# Tuning a nanobody against a bacterial carrier domain protein

The target is a bacterial carrier domain-containing protein, or possibly one domain of it: MTRSEQLKALRADVDALVHADEATVLAALPQWDSLAILLVVSHFEHVHEIEITGAQVRACRTVGDILNLIHSLS

The starting binder is a 117-residue nanobody: QVQLVESGGGLVQPGGSLRLSCAASRSLEGALRYGWYRQAPGKERESVASHVLLFPPKYADSVKGRFTISRDNAKNTVYLQMNSLKPEDTAVYYCTTRYVEEYGKSWGQGTQVTVSS

Modelled complex:
Amino acid sequence: MTRSEQLKALRADVDALVHADEATVLAALPQWDSLAILLVVSHFEHVHEIEITGAQVRACRTVGDILNLIHSLS
Amino acid sequence: QVQLVESGGGLVQPGGSLRLSCAASRSLEGALRYGWYRQAPGKERESVASHVLLFPPKYADSVKGRFTISRDNAKNTVYLQMNSLKPEDTAVYYCTTRYVEEYGKSWGQGTQVTVSS
Repeated sequence: MTRSEQLKALRADVDALVHADEATVLAALPQWDSLAILLVVSHFEHVHEIEITGAQVRACRTVGDILNLIHSLS
Repeated sequence: QVQLVESGGGLVQPGGSLRLSCAASRSLEGALRYGWYRQAPGKERESVASHVLLFPPKYADSVKGRFTISRDNAKNTVYLQMNSLKPEDTAVYYCTTRYVEEYGKSWGQGTQVTVSS
């Protein structure tokens, strides 16, 4: 799965990220809340078969940091 | 750590039905995955049914069309409806959950299901 495909798949499952790119700062997003974080974790579990936690997602600053979590375990 | 308590197991004849319940000690609102595993004597534990939020439930091929997973958030309970039971469904059934803030699954102690004439 390419980086571009990974971003597309993430945006499809997580409404808060629908207009985001890799450089987008998460804290600046109006819908970046606990539901958004839950959806990111669910996306990783279902799509990538990778167990991450809400804490790992909250530690990310940008959308690109979220995508980097795919490679840290794959 | 969440505590999970399964109930509803027992002895049932082939073709019968049972509904298993799994009471969680915490709200299921933070659970991104919940499911049921089973282990028969001399066999490895296998996934029977699971549900990840946003996605359709997933079932083992051996139980598709016969078993249904569900939950009731108001009661903090996960269910497994088992219809058309067969002797090969005989096993200890375990409830599992995974919460968004926790690595790994939590497990109950299990409930015995025996399908026998």

Residues are numbered sequentially along each chain, not by an antibody convention. The target's site combines helical residues (D13, L35, L38, L39, V41, S42, H43, E45, H46, G54, A55, R58) with loop residues (E49, E51, I52, T53). All three binder CDR loops reach it, offering mainly hydrophobic side chains and a few charged ones.

Every structure and binding effect here comes from computation, not measurement. Each mutant is made from, and compared with, the best design so far, called the template.

## 1. L32R+L54T+E101S

Probably, L32R+L54T+E101S leaves the binder holding the target much less tightly. In the template, binder L32 lies against target V41 and E45, binder L54 meets target L39, and binder E101 forms a salt bridge with target R58. The mutant cannot be placed reliably. Losing two hydrophobic side chains and a charge pair could explain this, but the effects cannot be separated.

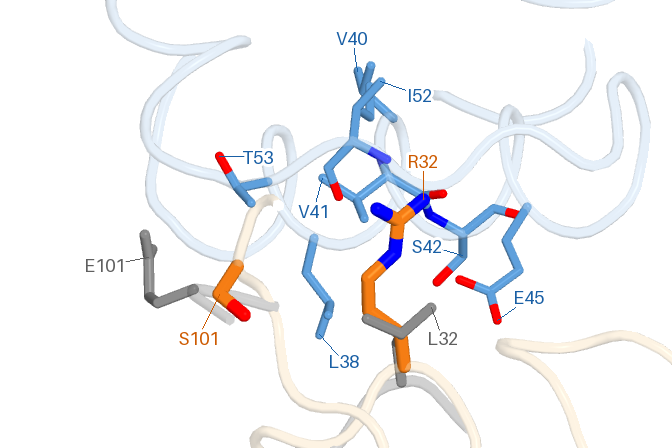
L32R and E101S, laid onto the template's pose near target V41, S42 and E45, with old side chains gray, new ones orange and target residues blue. Dashes in these pictures mark polar contacts in a single prediction; the description keeps to bonds found in a majority of the models.

## 2. V100Y

V100Y is expected to leave binding about as it is. Binder V100, in CDR3, rests on target L38 and V41 and makes a backbone hydrogen bond with target G54. Tyrosine keeps these and adds side-by-side contact with target I37 and G54, but binder E101 loses its hydrogen bond to the target's A55 backbone. Gain and loss may cancel, and valine stays.

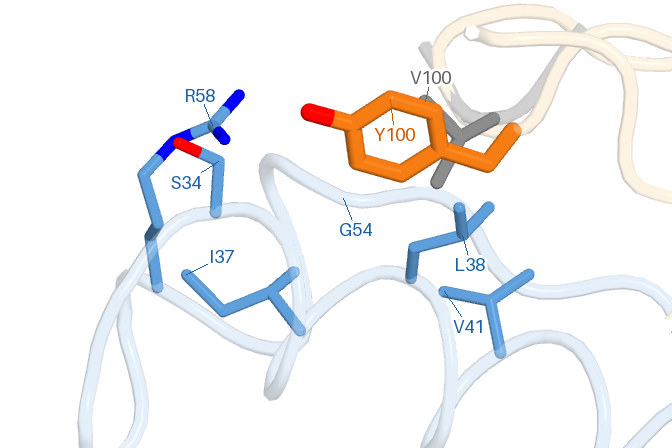
V100Y beside target I37, L38, V41 and G54.

## 3. Y103P

The Y103P mutation boosts predicted affinity for the target. The binder's tyrosine lay against target E51, whereas proline only grazes target E51 and T53. Binder R98 gains contact with target E45, while binder G104 loses its backbone hydrogen bond to target E51. These exchanges do not clearly explain the gain, though proline's restricted backbone may steady CDR3. This mutant becomes the template.

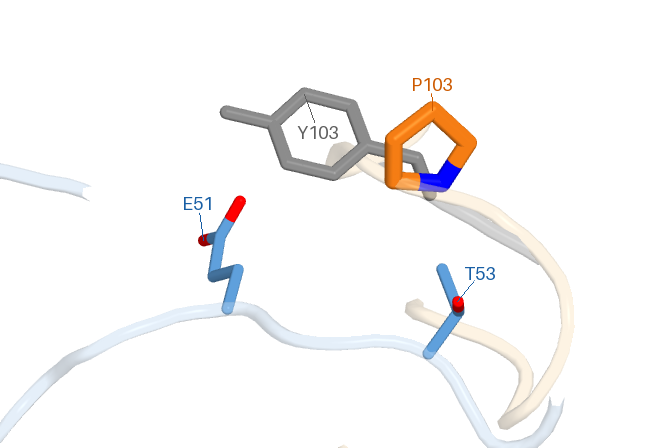
Y103P next to target E51 and T53.

## 4. V100Y

With V100Y, now alongside P103, the binder's modelled hold on the target loosens. Tyrosine again meets target L38, V41 and G54, and again binder E101 loses its bond to target A55. This time the ring does not engage target I37, so perhaps nothing offsets the loss. Valine stays.

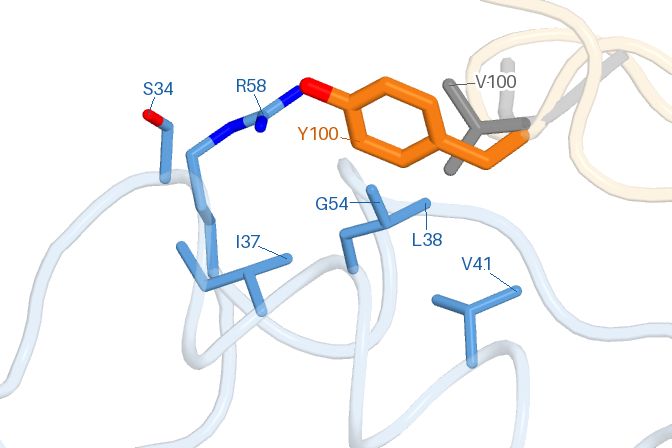
V100Y among target I37, L38, V41 and G54.

## 5. F55I

If F55I is made, predicted binding is far poorer. Binder F55, in CDR2, sits among target D13, S42, H43 and H46. With isoleucine, no dependable pose emerges. A branched aliphatic side chain is still hydrophobic, but probably cannot replace a flat ring beside these histidines.

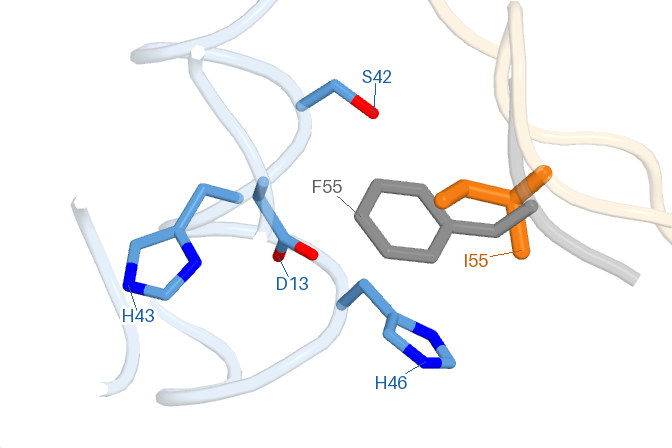
F55I with target D13, S42, H43 and H46.

## 6. F55Y+R98K+E101W

F55Y+R98K+E101W probably leaves the binder gripping the target far more weakly. Besides altering the ring at binder position 55, it replaces R98, which pairs with target E45 and hydrogen-bonds to the target's I52 backbone. Lysine keeps the charge but has fewer hydrogen-bond donors, and tryptophan cannot replace binder E101's salt bridge to target R58. The pose is too uncertain to show new contacts, and no single mutation can be blamed.

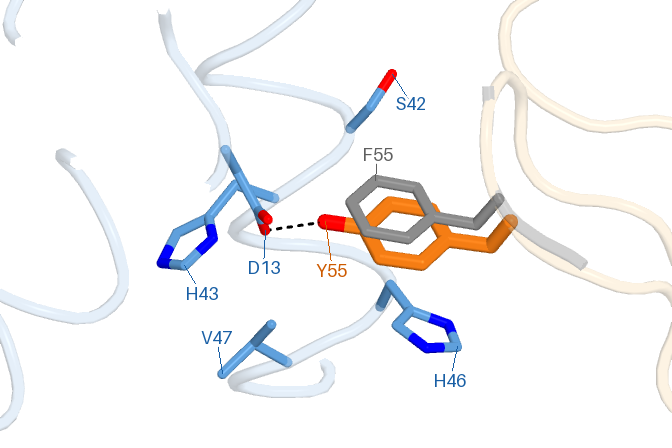
F55Y near target D13, S42, H43 and H46.

## 7. L54V+F55Y+G104D

L54V+F55Y+G104D is expected to weaken binding. The shorter valine at binder position 54 no longer reaches target L39. Binder Y55 gains a hydrogen bond to target D13 but loses contact with target H43. Binder D104 makes no lasting contact, where glycine brushed target E51. Lost packing may outweigh the new bond, and the template stands.

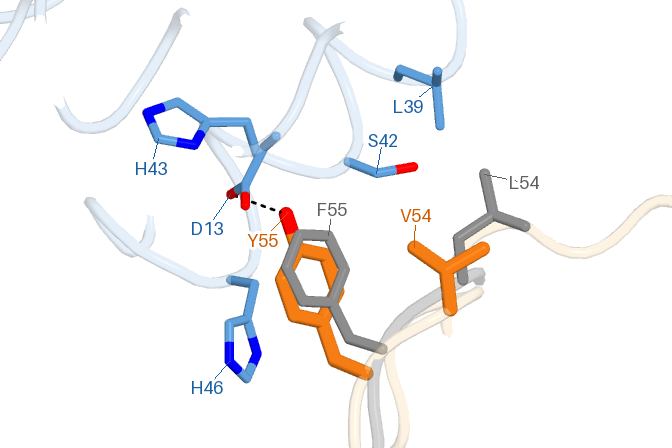
F55Y and L54V facing target D13, L39, S42, H43 and H46.

## 8. R33L+F55L+V100I

The R33L+F55L+V100I combination compromises predicted affinity. Binder L33 still touches target E45 but cannot form arginine's salt bridge, and binder L55 misses target H43. Binder I100 keeps target L38 and V41, but the backbone bond to target G54 disappears, as does binder E101's bond to target A55. New polar contacts from binder G104 and K105 apparently do not compensate, and none of the mutations is kept.

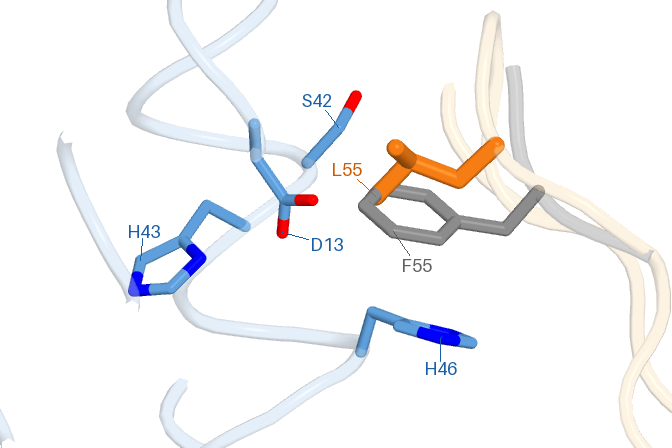
F55L with target D13, S42, H43 and H46.

## 9. R33S

With R33S, the binder's computed hold tightens. At this CDR1 position, a salt bridge to target E45 gives way to a hydrogen bond from serine. Binder R98 lies less closely against that glutamate but retains its own salt bridge. One arginine may therefore be enough, with a small neutral donor fitting better than a second. S33 joins the template.

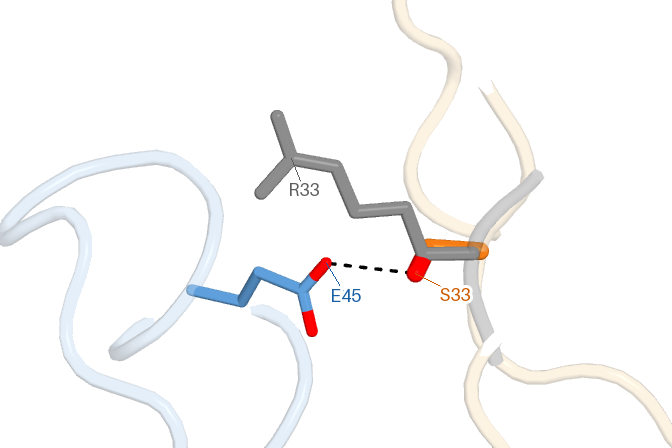
R33S beside target E45.

## 10. L54F+P56I+V100I

If L54F+P56I+V100I is made, binding is likely to be better. Binder L54 met only target L39, whereas phenylalanine spans target L35, L38 and L39. Binder I100 adds packing against target G54 and keeps the backbone bond there, while binder I56, like proline, only skims target H46. Binder L53 also gains a backbone hydrogen bond to target S42. Fuller hydrophobic coverage is a plausible cause, though no mutation is tested alone. All three enter the template.

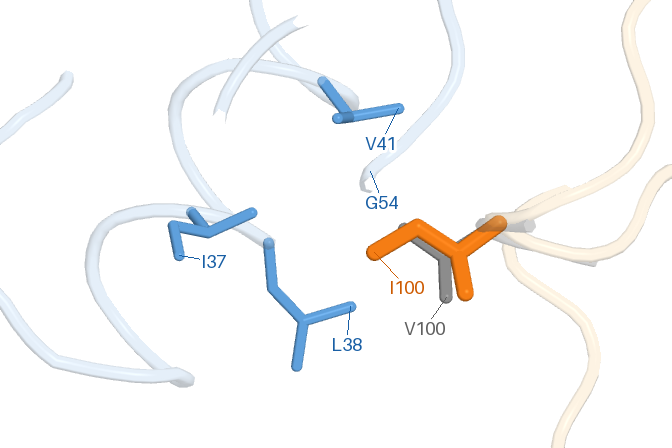
V100I against target I37, L38, V41 and G54.

## 11. L32G+F54N+E102R

Probably, L32G+F54N+E102R leaves the binder attached much less tightly. Binder L32 now rests on target V41 and S42, and glycine leaves only faint contact with target L38 and S42. Binder N54 meets just L39 of the target's three leucines, and binder position 102 remains marginal beside target T53. Binder L53 and K58 also lose hydrogen bonds to target S42 and H46, respectively. Stripping away hydrophobic surface seems the likeliest cause.

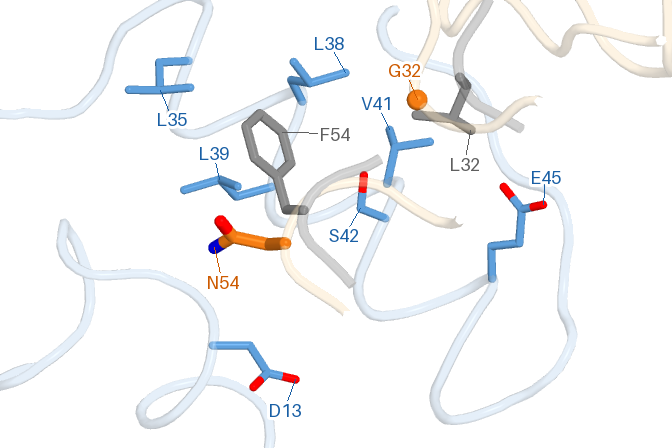
F54N and L32G near target L35, L38, L39, V41 and S42.

## 12. K105R

K105R is expected to weaken binding. Binder K105 lies along target E51 and forms a salt bridge with it. Arginine keeps both interactions and adds a bridge to target E45, so the contacts do not explain the decline. An extra charge pair is no guarantee of improvement, and lysine stays.

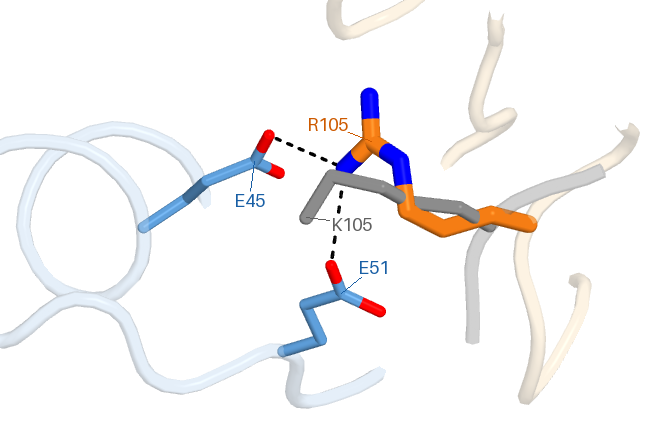
K105R with target E45 and E51.

## 13. S33D

The S33D mutation sharply compromises predicted affinity. Where binder S33 hydrogen-bonded to target E45, aspartate brings one negative charge up against another. Repulsion is the natural reading, and a new salt bridge from binder K105 to the same glutamate does not rescue the mutant.

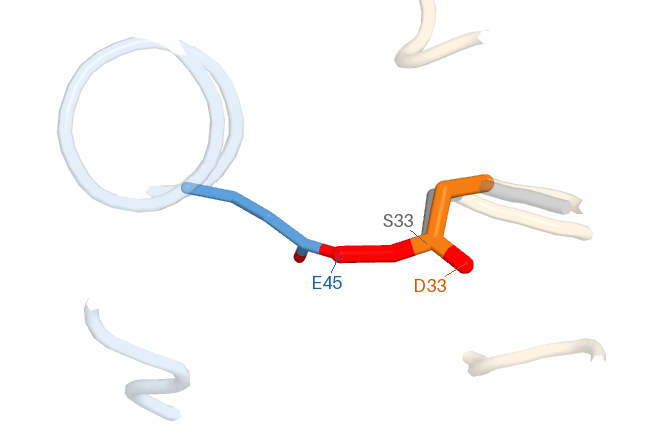
S33D beside target E45.

## 14. F55L

With F55L alone, the modelled hold loosens greatly. The binder's leucine retains target S42 and H46 but loses D13 and H43. As with isoleucine, hydrophobicity by itself seems insufficient here, and phenylalanine stays.

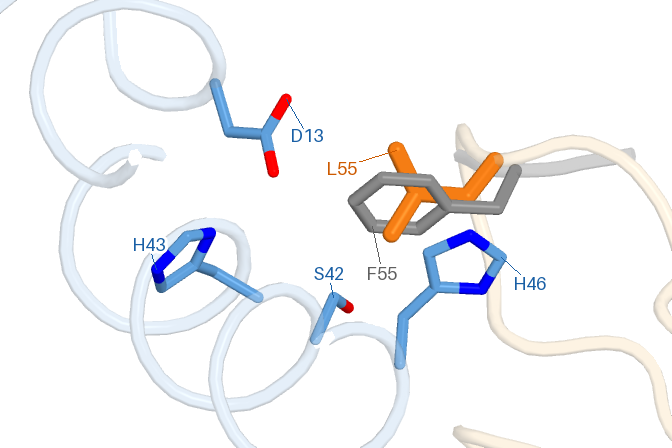
F55L among target D13, S42, H43 and H46.

## 15. F55H

If F55H is made, binding is likely to be comparable. The binder's histidine also retains only target S42 and H46, and binder L53 loses its bond to target S42. Since leucine has the same partners yet fares far worse, a flat aromatic ring may matter more than how many residues it touches. The template is unchanged.

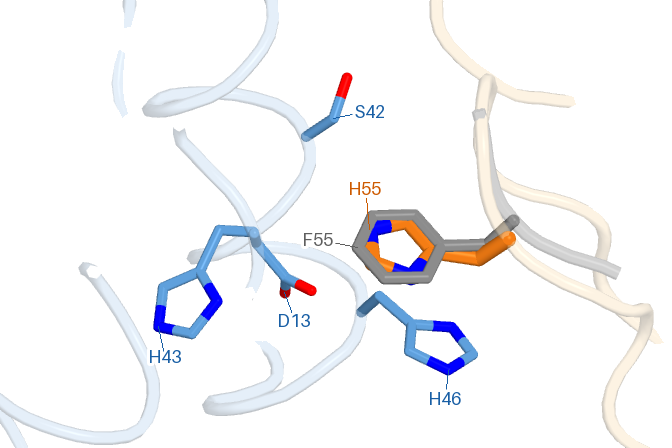
F55H among target D13, S42, H43 and H46.

## 16. L32H

L32H probably leaves the binder holding the target far less tightly. The binder's histidine keeps leucine's contacts with target V41 and S42 and adds hydrogen bonds to target S42 and E45. The contacts alone do not explain the drop, although burying a polar ring beside a valine may cost more than those bonds return.

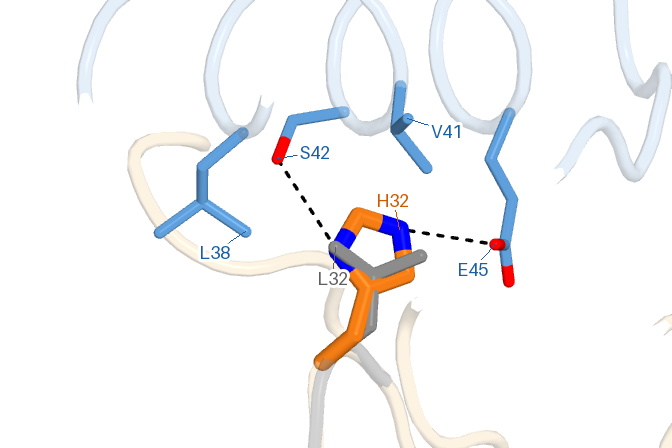
L32H near target L38, V41, S42 and E45.

## The resulting design

The best design carries R33S+L54F+P56I+V100I+Y103P. It is predicted to bind far better than the starting nanobody, with a confidently modelled interface.

Its sequence is: QVQLVESGGGLVQPGGSLRLSCAASRSLEGALSYGWYRQAPGKERESVASHVLFFIPKYADSVKGRFTISRDNAKNTVYLQMNSLKPEDTAVYYCTTRYIEEPGKSWGQGTQVTVSS

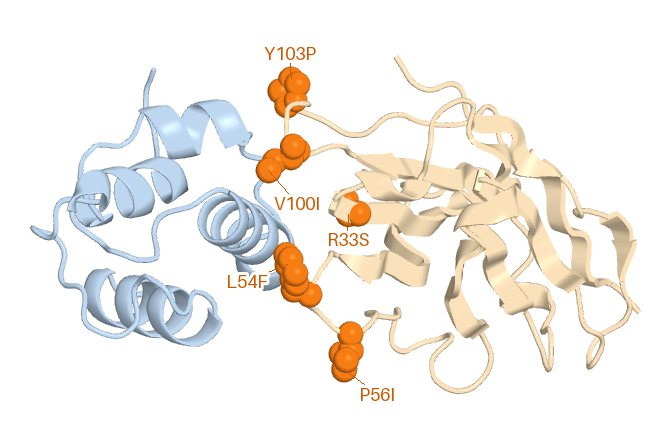
The final complex, with the target pale blue, the binder pale orange and side chains that differ from the start as orange spheres.

## What this target wants

The predictions favor hydrophobic cover for the target's L35, L38, L39 and V41. The binder supplies leucine at 32, phenylalanine at 54 and isoleucine at 100, although the last two were gained together. Binder position 55 needs a flat ring beside target S42 and H46, with phenylalanine and histidine faring about equally.

Around the target's acidic E45 and E51, the predictions favor a small neutral donor at binder position 33, lysine at 105 and proline at 103. Binder R98 and E101 keep salt bridges to target E45 and R58, respectively, and seem worth preserving, though neither was changed alone.

The changes to avoid in the binder are a negative charge at 33, aliphatic side chains at 55, histidine at 32, arginine at 105 and tyrosine at 100 alongside P103. Small or polar residues at 54 are also suspect, though seen only in combinations. Added hydrogen bonds and salt bridges do not reliably improve predicted binding to this target.